# Side-chain swaps in a minibinder against enolase

Target, a eukaryotic enolase sequence: MTIQKVHAREIVDSRGNPTVEVEITTDKGMFRSAVPSGASTGAHEACELRDDDKSRYCGKGCLQAVKNVNTIIAPGLIGKDELKQAELDKMMCDLDGTKNKSKLGANAILGCSMAISKAAAARRGIPLYKYIA

Starting minibinder, 66 residues: SEDEYLLYLIFAVRFFIDEKDDERAEKILAYFERVEKSGGVTDPDLKEAFEAAKKRLEDYLEERRQ

Predicted starting complex, target first:
Amino acid sequence: MTIQKVHAREIVDSRGNPTVEVEITTDKGMFRSAVPSGASTGAHEACELRDDDKSRYCGKGCLQAVKNVNTIIAPGLIGKDELKQAELDKMMCDLDGTKNKSKLGANAILGCSMAISKAAAARRGIPLYKYIA
Amino acid sequence: SEDEYLLYLIFAVRFFIDEKDDERAEKILAYFERVEKSGGVTDPDLKEAFEAAKKRLEDYLEERRQ
């Protein structure tokens, strides 16, 4: 009962903004979390690592965060127990090592964290909102 | 959808409190206060989670000011 695979990709949301989608595979299936684009709220944007490459998506691309999931975070998650949310969140924050999550990206870390929670909620047989309450 | 975004922010409350990220915690609380002023959360299951998360934020930020 462990995480078998972790994969991230850049996707385009309904407003045309790129964001990170993280997919985690366990024996219960595949669980995807997309970090929503929240330009109108402000709080969401503070969580995100953006490429700042103005030739792509006006600097809003997130390929660096995707790469950070696939090459740095994912190897640390494989074989781990998705029920140990606090332990895995701490491991991801330690891999980043910064106060504001600027090295790996808060969007990368939160995307993984929420996908882990979705997988754990499925293992417990309850909706996500109950699991995180 | 707006419910999915709200659920994401409810989830993020725990993360930012655990990491002591006061700036992001304050931004989420401001958003939750706007949700309440706009008529609040109508889904009873989401409403329970929303109210619990908002209370966690309020308690956390109150302690940080001391």

The site centred on a hydrophobic patch of enolase (Val35, Pro36, Leu110, Met114), bordered by Ser113 and Ser117 and by a rim containing Asp89, Cys93 and Lys101. Binder helix 1 lay across this surface, helix 2 met target Thr41 and Ala46, and a loop reached target Tyr129. All structures and binding outcomes described here were computed, not measured. Each variant was compared with its parent, the best design at that point, and its swaps were carried forward only where stated.

## 1. p.Phe11Asn + p.Glu26Arg + p.Asp45Tyr

This variant, compared with the starting design, was predicted to reduce affinity for enolase. Binder Phe11, in helix 1, had rested against target Ser113, Met114, Ser117 and Ile132. Binder Asp45, in the loop, had hydrogen-bonded to target Tyr129, while binder Glu26 in helix 2 had no stable partner. The variant could not be placed reliably, leaving the cause unresolved.

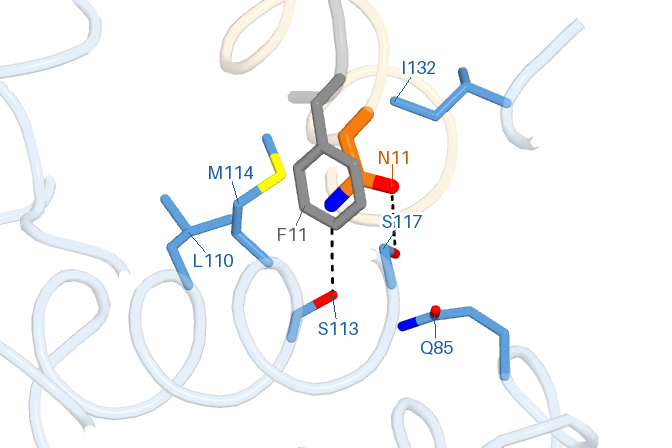
Binder p.Phe11Asn near target Ser113, Met114 and Ile132, with the old side chain gray, the new one orange and target residues blue. These views use one predicted model apiece and draw its polar contacts as dashes; the description keeps to bonds found in a majority of the models.

## 2. p.Arg14Val + p.Arg56Met

These swaps were expected to impair binding. Binder Arg14, in helix 1, had formed a salt bridge with target Asp89, whereas binder Arg56 in helix 3 only grazed target Ile132 and Ala133. No dependable binding geometry emerged. Valine cannot form that salt bridge, a plausible cost, but neither swap was tested alone.

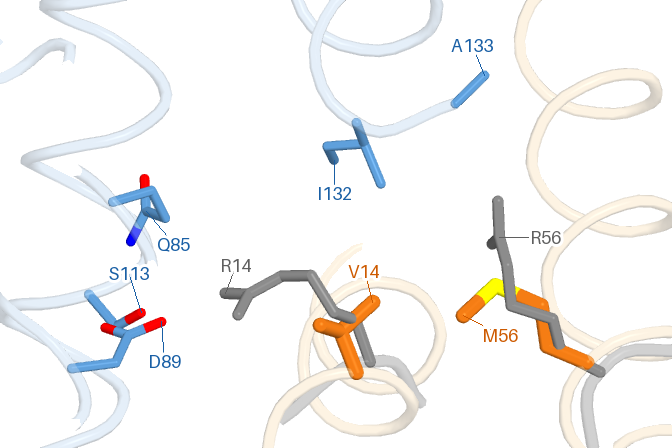
Binder p.Arg14Val + p.Arg56Met with target Asp89, Ile132 and Ala133.

## 3. p.Phe15Leu

Modelled binding was far stronger than the parent's, and this variant became the new parent. In binder helix 1, Phe15 had touched target Asp89, Cys93, Lys101, Ile109 and Leu110; leucine kept only Cys93 and Leu110. Meanwhile, binder Tyr8 gained a hydrogen bond to target His44, and binder Phe11 reached target Leu128. The smaller hydrophobic side chain may have let the helix settle better against the rim.

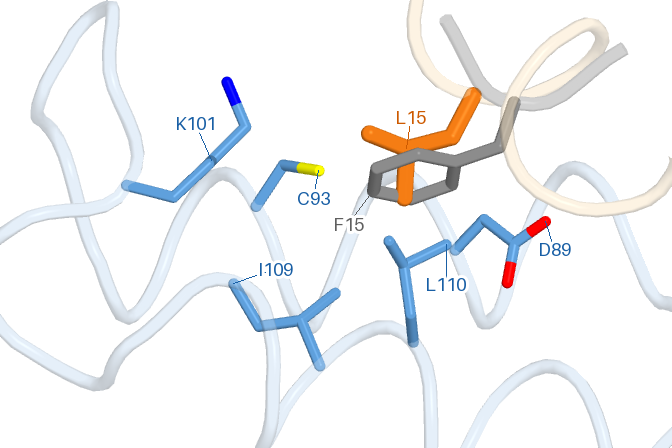
Binder p.Phe15Leu with target Asp89, Cys93 and Leu110.

## 4. p.Tyr5Asn + p.Tyr8Leu + p.Asp45Glu

This combination was predicted to reduce affinity sharply. In binder helix 1, position 5 traded packing against target Pro36 for a hydrogen bond to Ser40. Binder Leu8 retained target Val35, Pro36 and Leu110 but lost Met114 and the His44 hydrogen bond, while binder Glu45 still touched target Tyr129. The helix 1 losses may have mattered, although no swap was isolated.

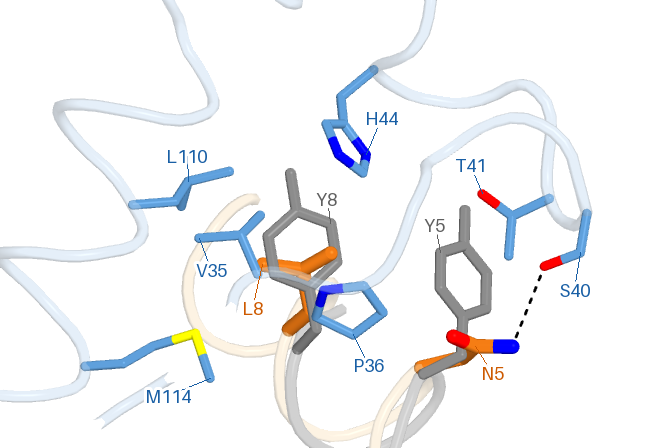
Binder p.Tyr5Asn + p.Tyr8Leu with target Pro36, Ser40 and His44.

## 5. p.Leu7Val + p.Lys27Glu + p.Asp45Phe

Together these swaps were expected to impair binding severely. Charge reversal at binder position 27, in helix 2, removed a salt bridge with target Glu45 and left a contact with Ala43. Binder Val7 and Phe45 both met target Tyr129, the latter also reaching Lys130. This packing apparently could not offset the loss of the salt bridge and of binder Tyr8's hydrogen bond.

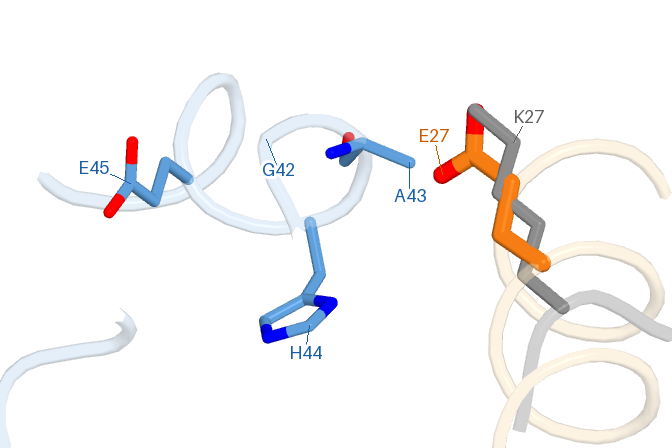
Binder p.Lys27Glu with target Ala43 and Glu45.

## 6. p.Tyr8Phe

Against the parent, computed binding was much weaker. Binder Phe8 kept the hydrophobic patch and added target Cys47 but, lacking the hydroxyl, made no hydrogen bond to His44. The binder shifted, and its Leu15 left target Cys93. The hydroxyl therefore seemed to help hold this parent in position.

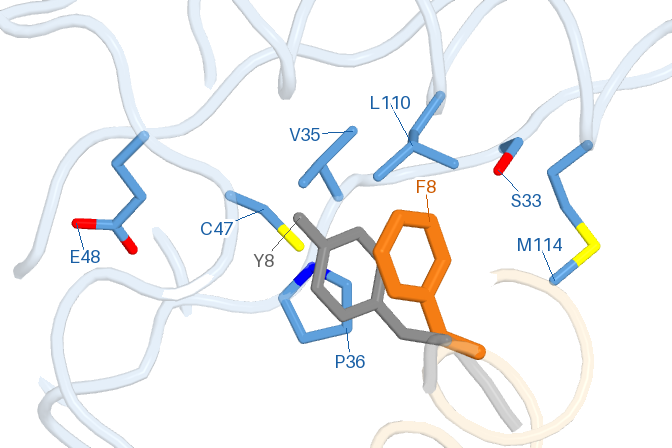
Binder p.Tyr8Phe with target Val35, Pro36 and Cys47.

## 7. p.Glu19Gln + p.Tyr31Glu + p.Leu46Met

A large reduction in affinity was predicted. Neutral Gln19, in binder helix 1, stayed against target Cys93 but lost the salt bridge to Lys101. Binder position 31 moved from target Ala43 to Thr41, and binder Met46 gave up leucine's contact with target Tyr129. Lost charge pairing and lost packing could both have contributed.

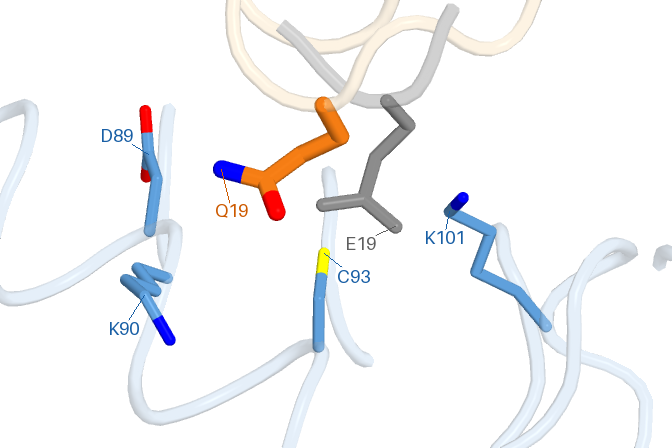
Binder p.Glu19Gln with target Cys93 and Lys101.

## 8. p.Phe11Asn + p.Leu15Phe

This pair was expected to weaken binding greatly. It removed the binder ring that had covered target Met114, Ser117, Leu128 and Ile132, and restored the bulkier residue where binder Leu15 had met target Cys93 and Leu110. No reliable complex was obtained, so the new contacts were unknown.

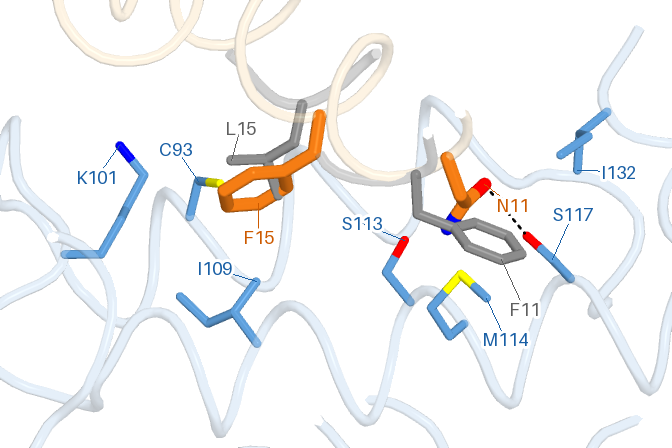
Binder p.Phe11Asn + p.Leu15Phe with target Cys93, Met114 and Ile132.

## 9. p.Leu15Phe + p.Arg24His

Relative to the parent, modelled binding was far weaker. Binder Phe15 recovered its broad rim contacts. In binder helix 2, His24 lost arginine's hydrogen bond to the target His44 backbone and lay against target Cys47, Asn100 and Ala106. The binder moved and its Tyr8 lost its hydrogen bond, consistent with undoing the benefit of variant 3.

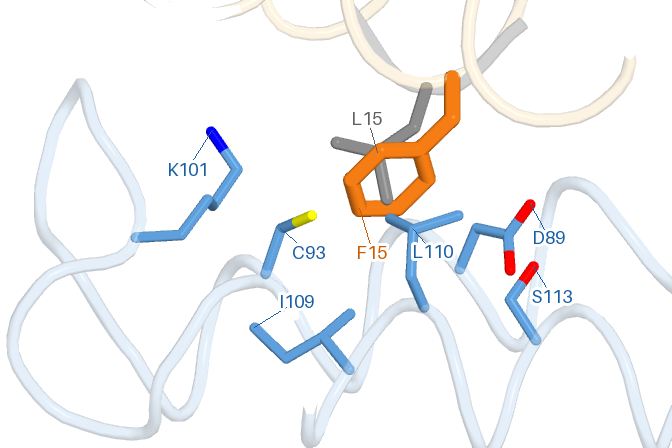
Binder p.Leu15Phe with target Asp89, Lys101 and Ile109.

## 10. p.Phe11Asn

On its own, this swap was predicted to reduce affinity substantially. Binder Asn11 hydrogen-bonded to target Ser113 and Ser117 and kept Met114, but lost Leu128 and Ile132. The bond from binder Tyr8 to target His44 also disappeared. In this parent, the new polar contacts apparently did not compensate for the ring's hydrophobic packing.

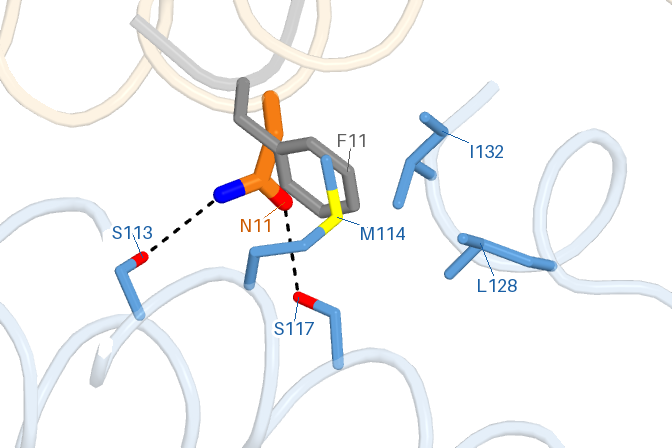
Binder p.Phe11Asn with target Ser113, Ser117 and Leu128.

## 11. p.Asp45His

This loop swap was expected to cause a major loss of binding. Binder His45 stayed against target Tyr129 and added a hydrogen bond to it. Farther away, binder Phe16 lost target His44 and Ala46, and binder Ile28 also lost that histidine. The local contacts did not explain the outcome.

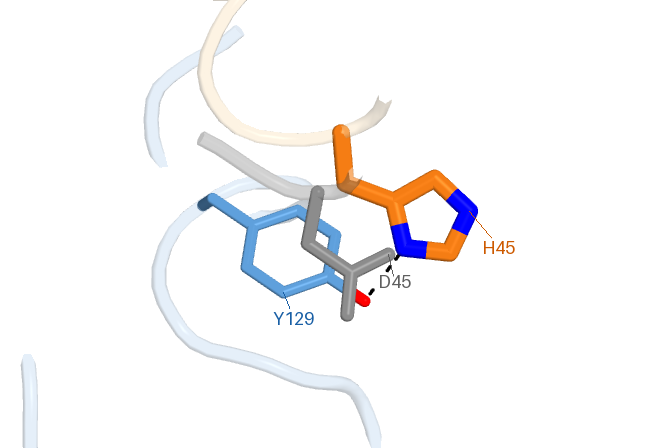
Binder p.Asp45His with target Tyr129.

## 12. p.Tyr8Glu + p.Asp21Glu

Computed binding was much weaker than the parent's. Binder Tyr8 had covered the hydrophobic patch and bonded to target His44, whereas binder Asp21, in a loop, only brushed target Lys99. The variant had no trustworthy placement, but a carboxylate facing nonpolar side chains seemed the likelier liability.

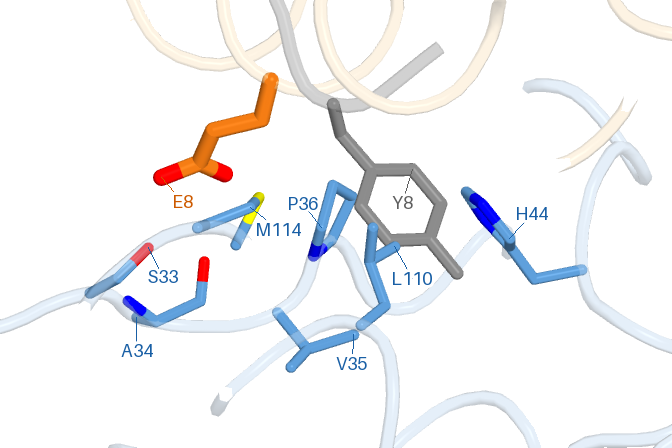
Binder p.Tyr8Glu with target Val35, His44 and Leu110.

## 13. p.Phe11Met + p.Arg14Leu

These helix 1 swaps were predicted to lower affinity markedly. Flexible methionine replaced the ring beside target Met114 and Ile132, and leucine replaced an arginine that had touched target Gln85 and hydrogen-bonded to Ser117. Leucine's side chain cannot make that bond, but without a credible complex the two effects remained uncertain.

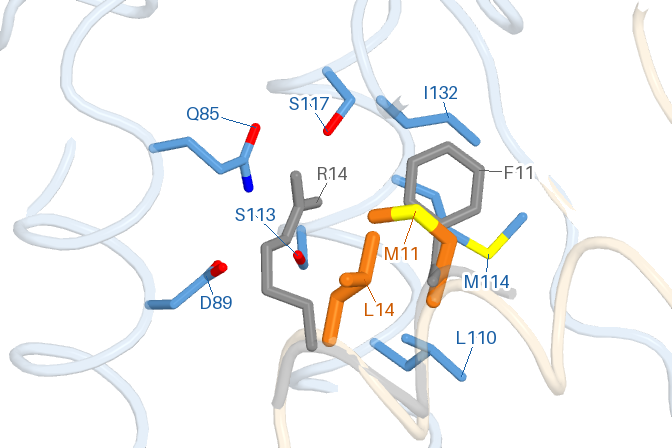
Binder p.Phe11Met + p.Arg14Leu with target Gln85, Met114 and Ser117.

## 14. p.Phe11Asn + p.Arg24His + p.Asp45His

This combination was predicted to improve binding, and all three swaps were carried forward. Binder Asn11 hydrogen-bonded to target Ser113 and touched Met114 and Ile132. Binder His24 left target His44 and Ala46 for Asn100, and binder His45 hydrogen-bonded to target Tyr129. The binder shifted, losing its Tyr8 hydrogen bond but gaining a salt bridge from its Asp21 to target Lys101.

Both p.Phe11Asn and p.Asp45His had been predicted to be strongly unfavorable alone, as had p.Arg24His alongside p.Leu15Phe. Their effects thus appeared not to be additive, and together they may have supported a different seating of the binder.

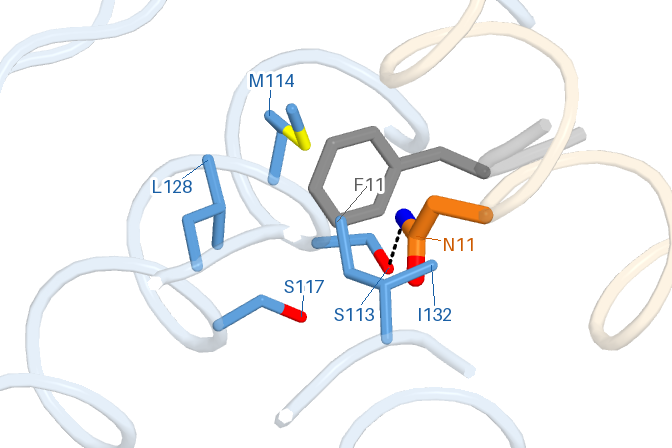
Binder p.Phe11Asn with target Ser113, Met114 and Ile132.

## 15. p.Leu15Phe + p.Glu19Gln + p.His45Glu

Against the new parent, predicted binding was far weaker. Binder Gln19 removed a close approach of like charges with target Asp94, and binder Glu45 preserved the interactions with target Tyr129. Binder Phe15 spread onto target Lys101, Ile109 and Leu110, while binder Asn11 lost its bond to target Ser113. The bulky ring was again a suspect, though not isolated here.

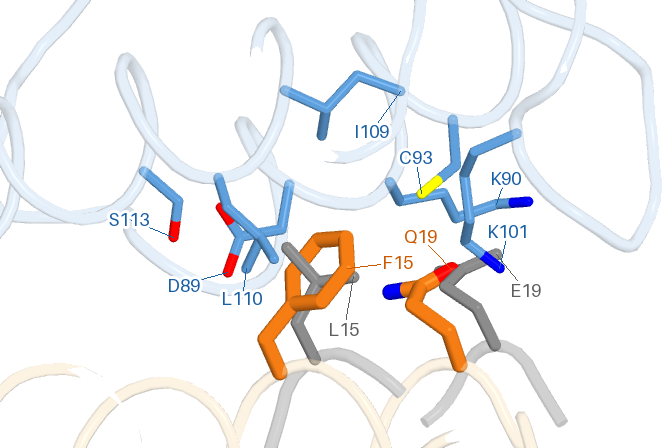
Binder p.Leu15Phe + p.Glu19Gln with target Cys93, Lys101 and Ser113.

## 16. p.Tyr8Leu + p.Glu19Asp

This pair was predicted to enhance affinity, and the variant became the parent. Binder Leu8 kept target Val35, Leu110 and Met114, losing Pro36. Binder Asp19 gained a salt bridge with target Lys101, although it remained near the like-charged Asp94. Unlike in variant 4, the parent's Tyr8 had no hydrogen bond to lose, which may have made leucine acceptable. Neither swap could be credited separately.

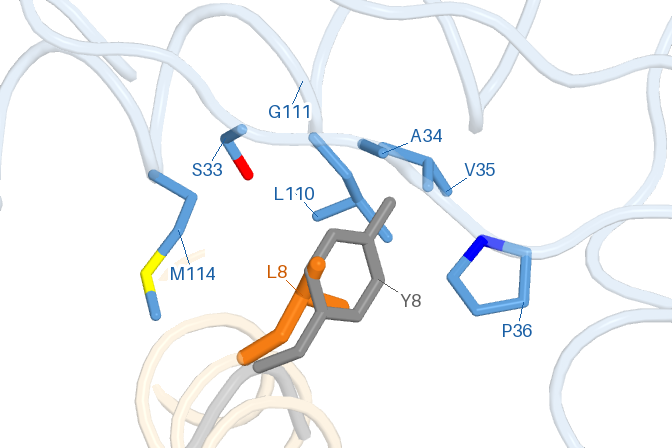
Binder p.Tyr8Leu with target Val35, Leu110 and Met114.

## 17. p.Leu8Phe + p.Leu15Phe

These swaps were expected to impair binding. Binder Phe8 regained target Pro36, and binder Phe15 added target Lys101, Leu110 and Ser113. However, binder Glu4 lost its salt bridge to target Lys118, and binder Asn11 its hydrogen bond to target Ser113. The larger rings may have added packing at the expense of polar pairing along the helix.

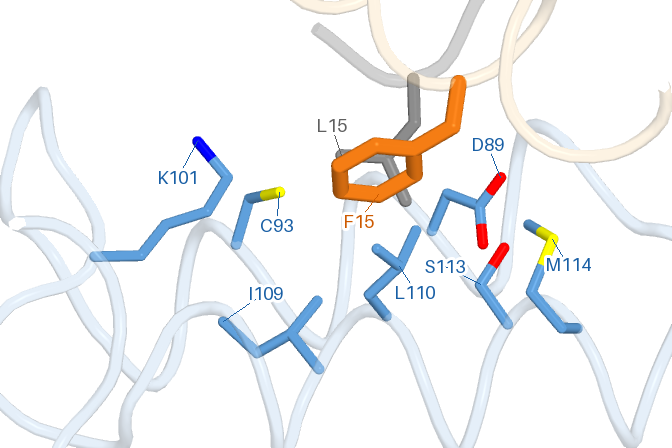
Binder p.Leu15Phe with target Lys101, Leu110 and Ser113.

## Final design and site preferences

Variant 16 was the best overall, with far stronger predicted binding than the start and a confidently modelled interface. It carried p.Tyr8Leu + p.Phe11Asn + p.Phe15Leu + p.Glu19Asp + p.Arg24His + p.Asp45His.

Final sequence: SEDEYLLLLINAVRLFIDDKDDEHAEKILAYFERVEKSGGVTDPHLKEAFEAAKKRLEDYLEERRQ

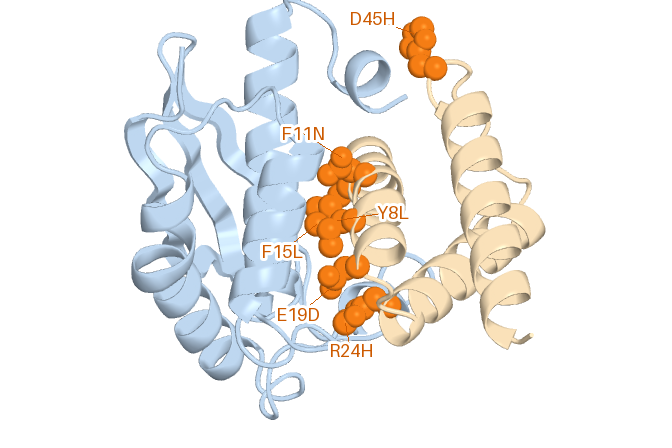
The whole final complex, with enolase pale blue, the binder pale orange and side chains that differ from the start as orange spheres.

The predictions favored an interface carried by binder helix 1, with moderately sized hydrophobic residues at its centre: Leu8 against target Val35, Leu110 and Met114; Ala12 and Phe16 against target Leu110; and Leu15 against target Cys93 and Ile109. Leucine over phenylalanine at position 15 was the clearest preference. Complementary charges surrounded this core, pairing binder Glu4 with target Lys118, binder Arg14 with target Asp89, and binder Asp19 and Asp21 with target Lys101.

Other preferences depended on context. Binder position 8 favored tyrosine while it could bond to target His44, and position 11 favored asparagine, facing target Ser113 and Ser117, only alongside binder His24 and His45. The predictions disfavored variants that restored Phe15 despite its broader contacts, as well as combinations that put a charge at position 8, removed Arg14 or neutralized position 19.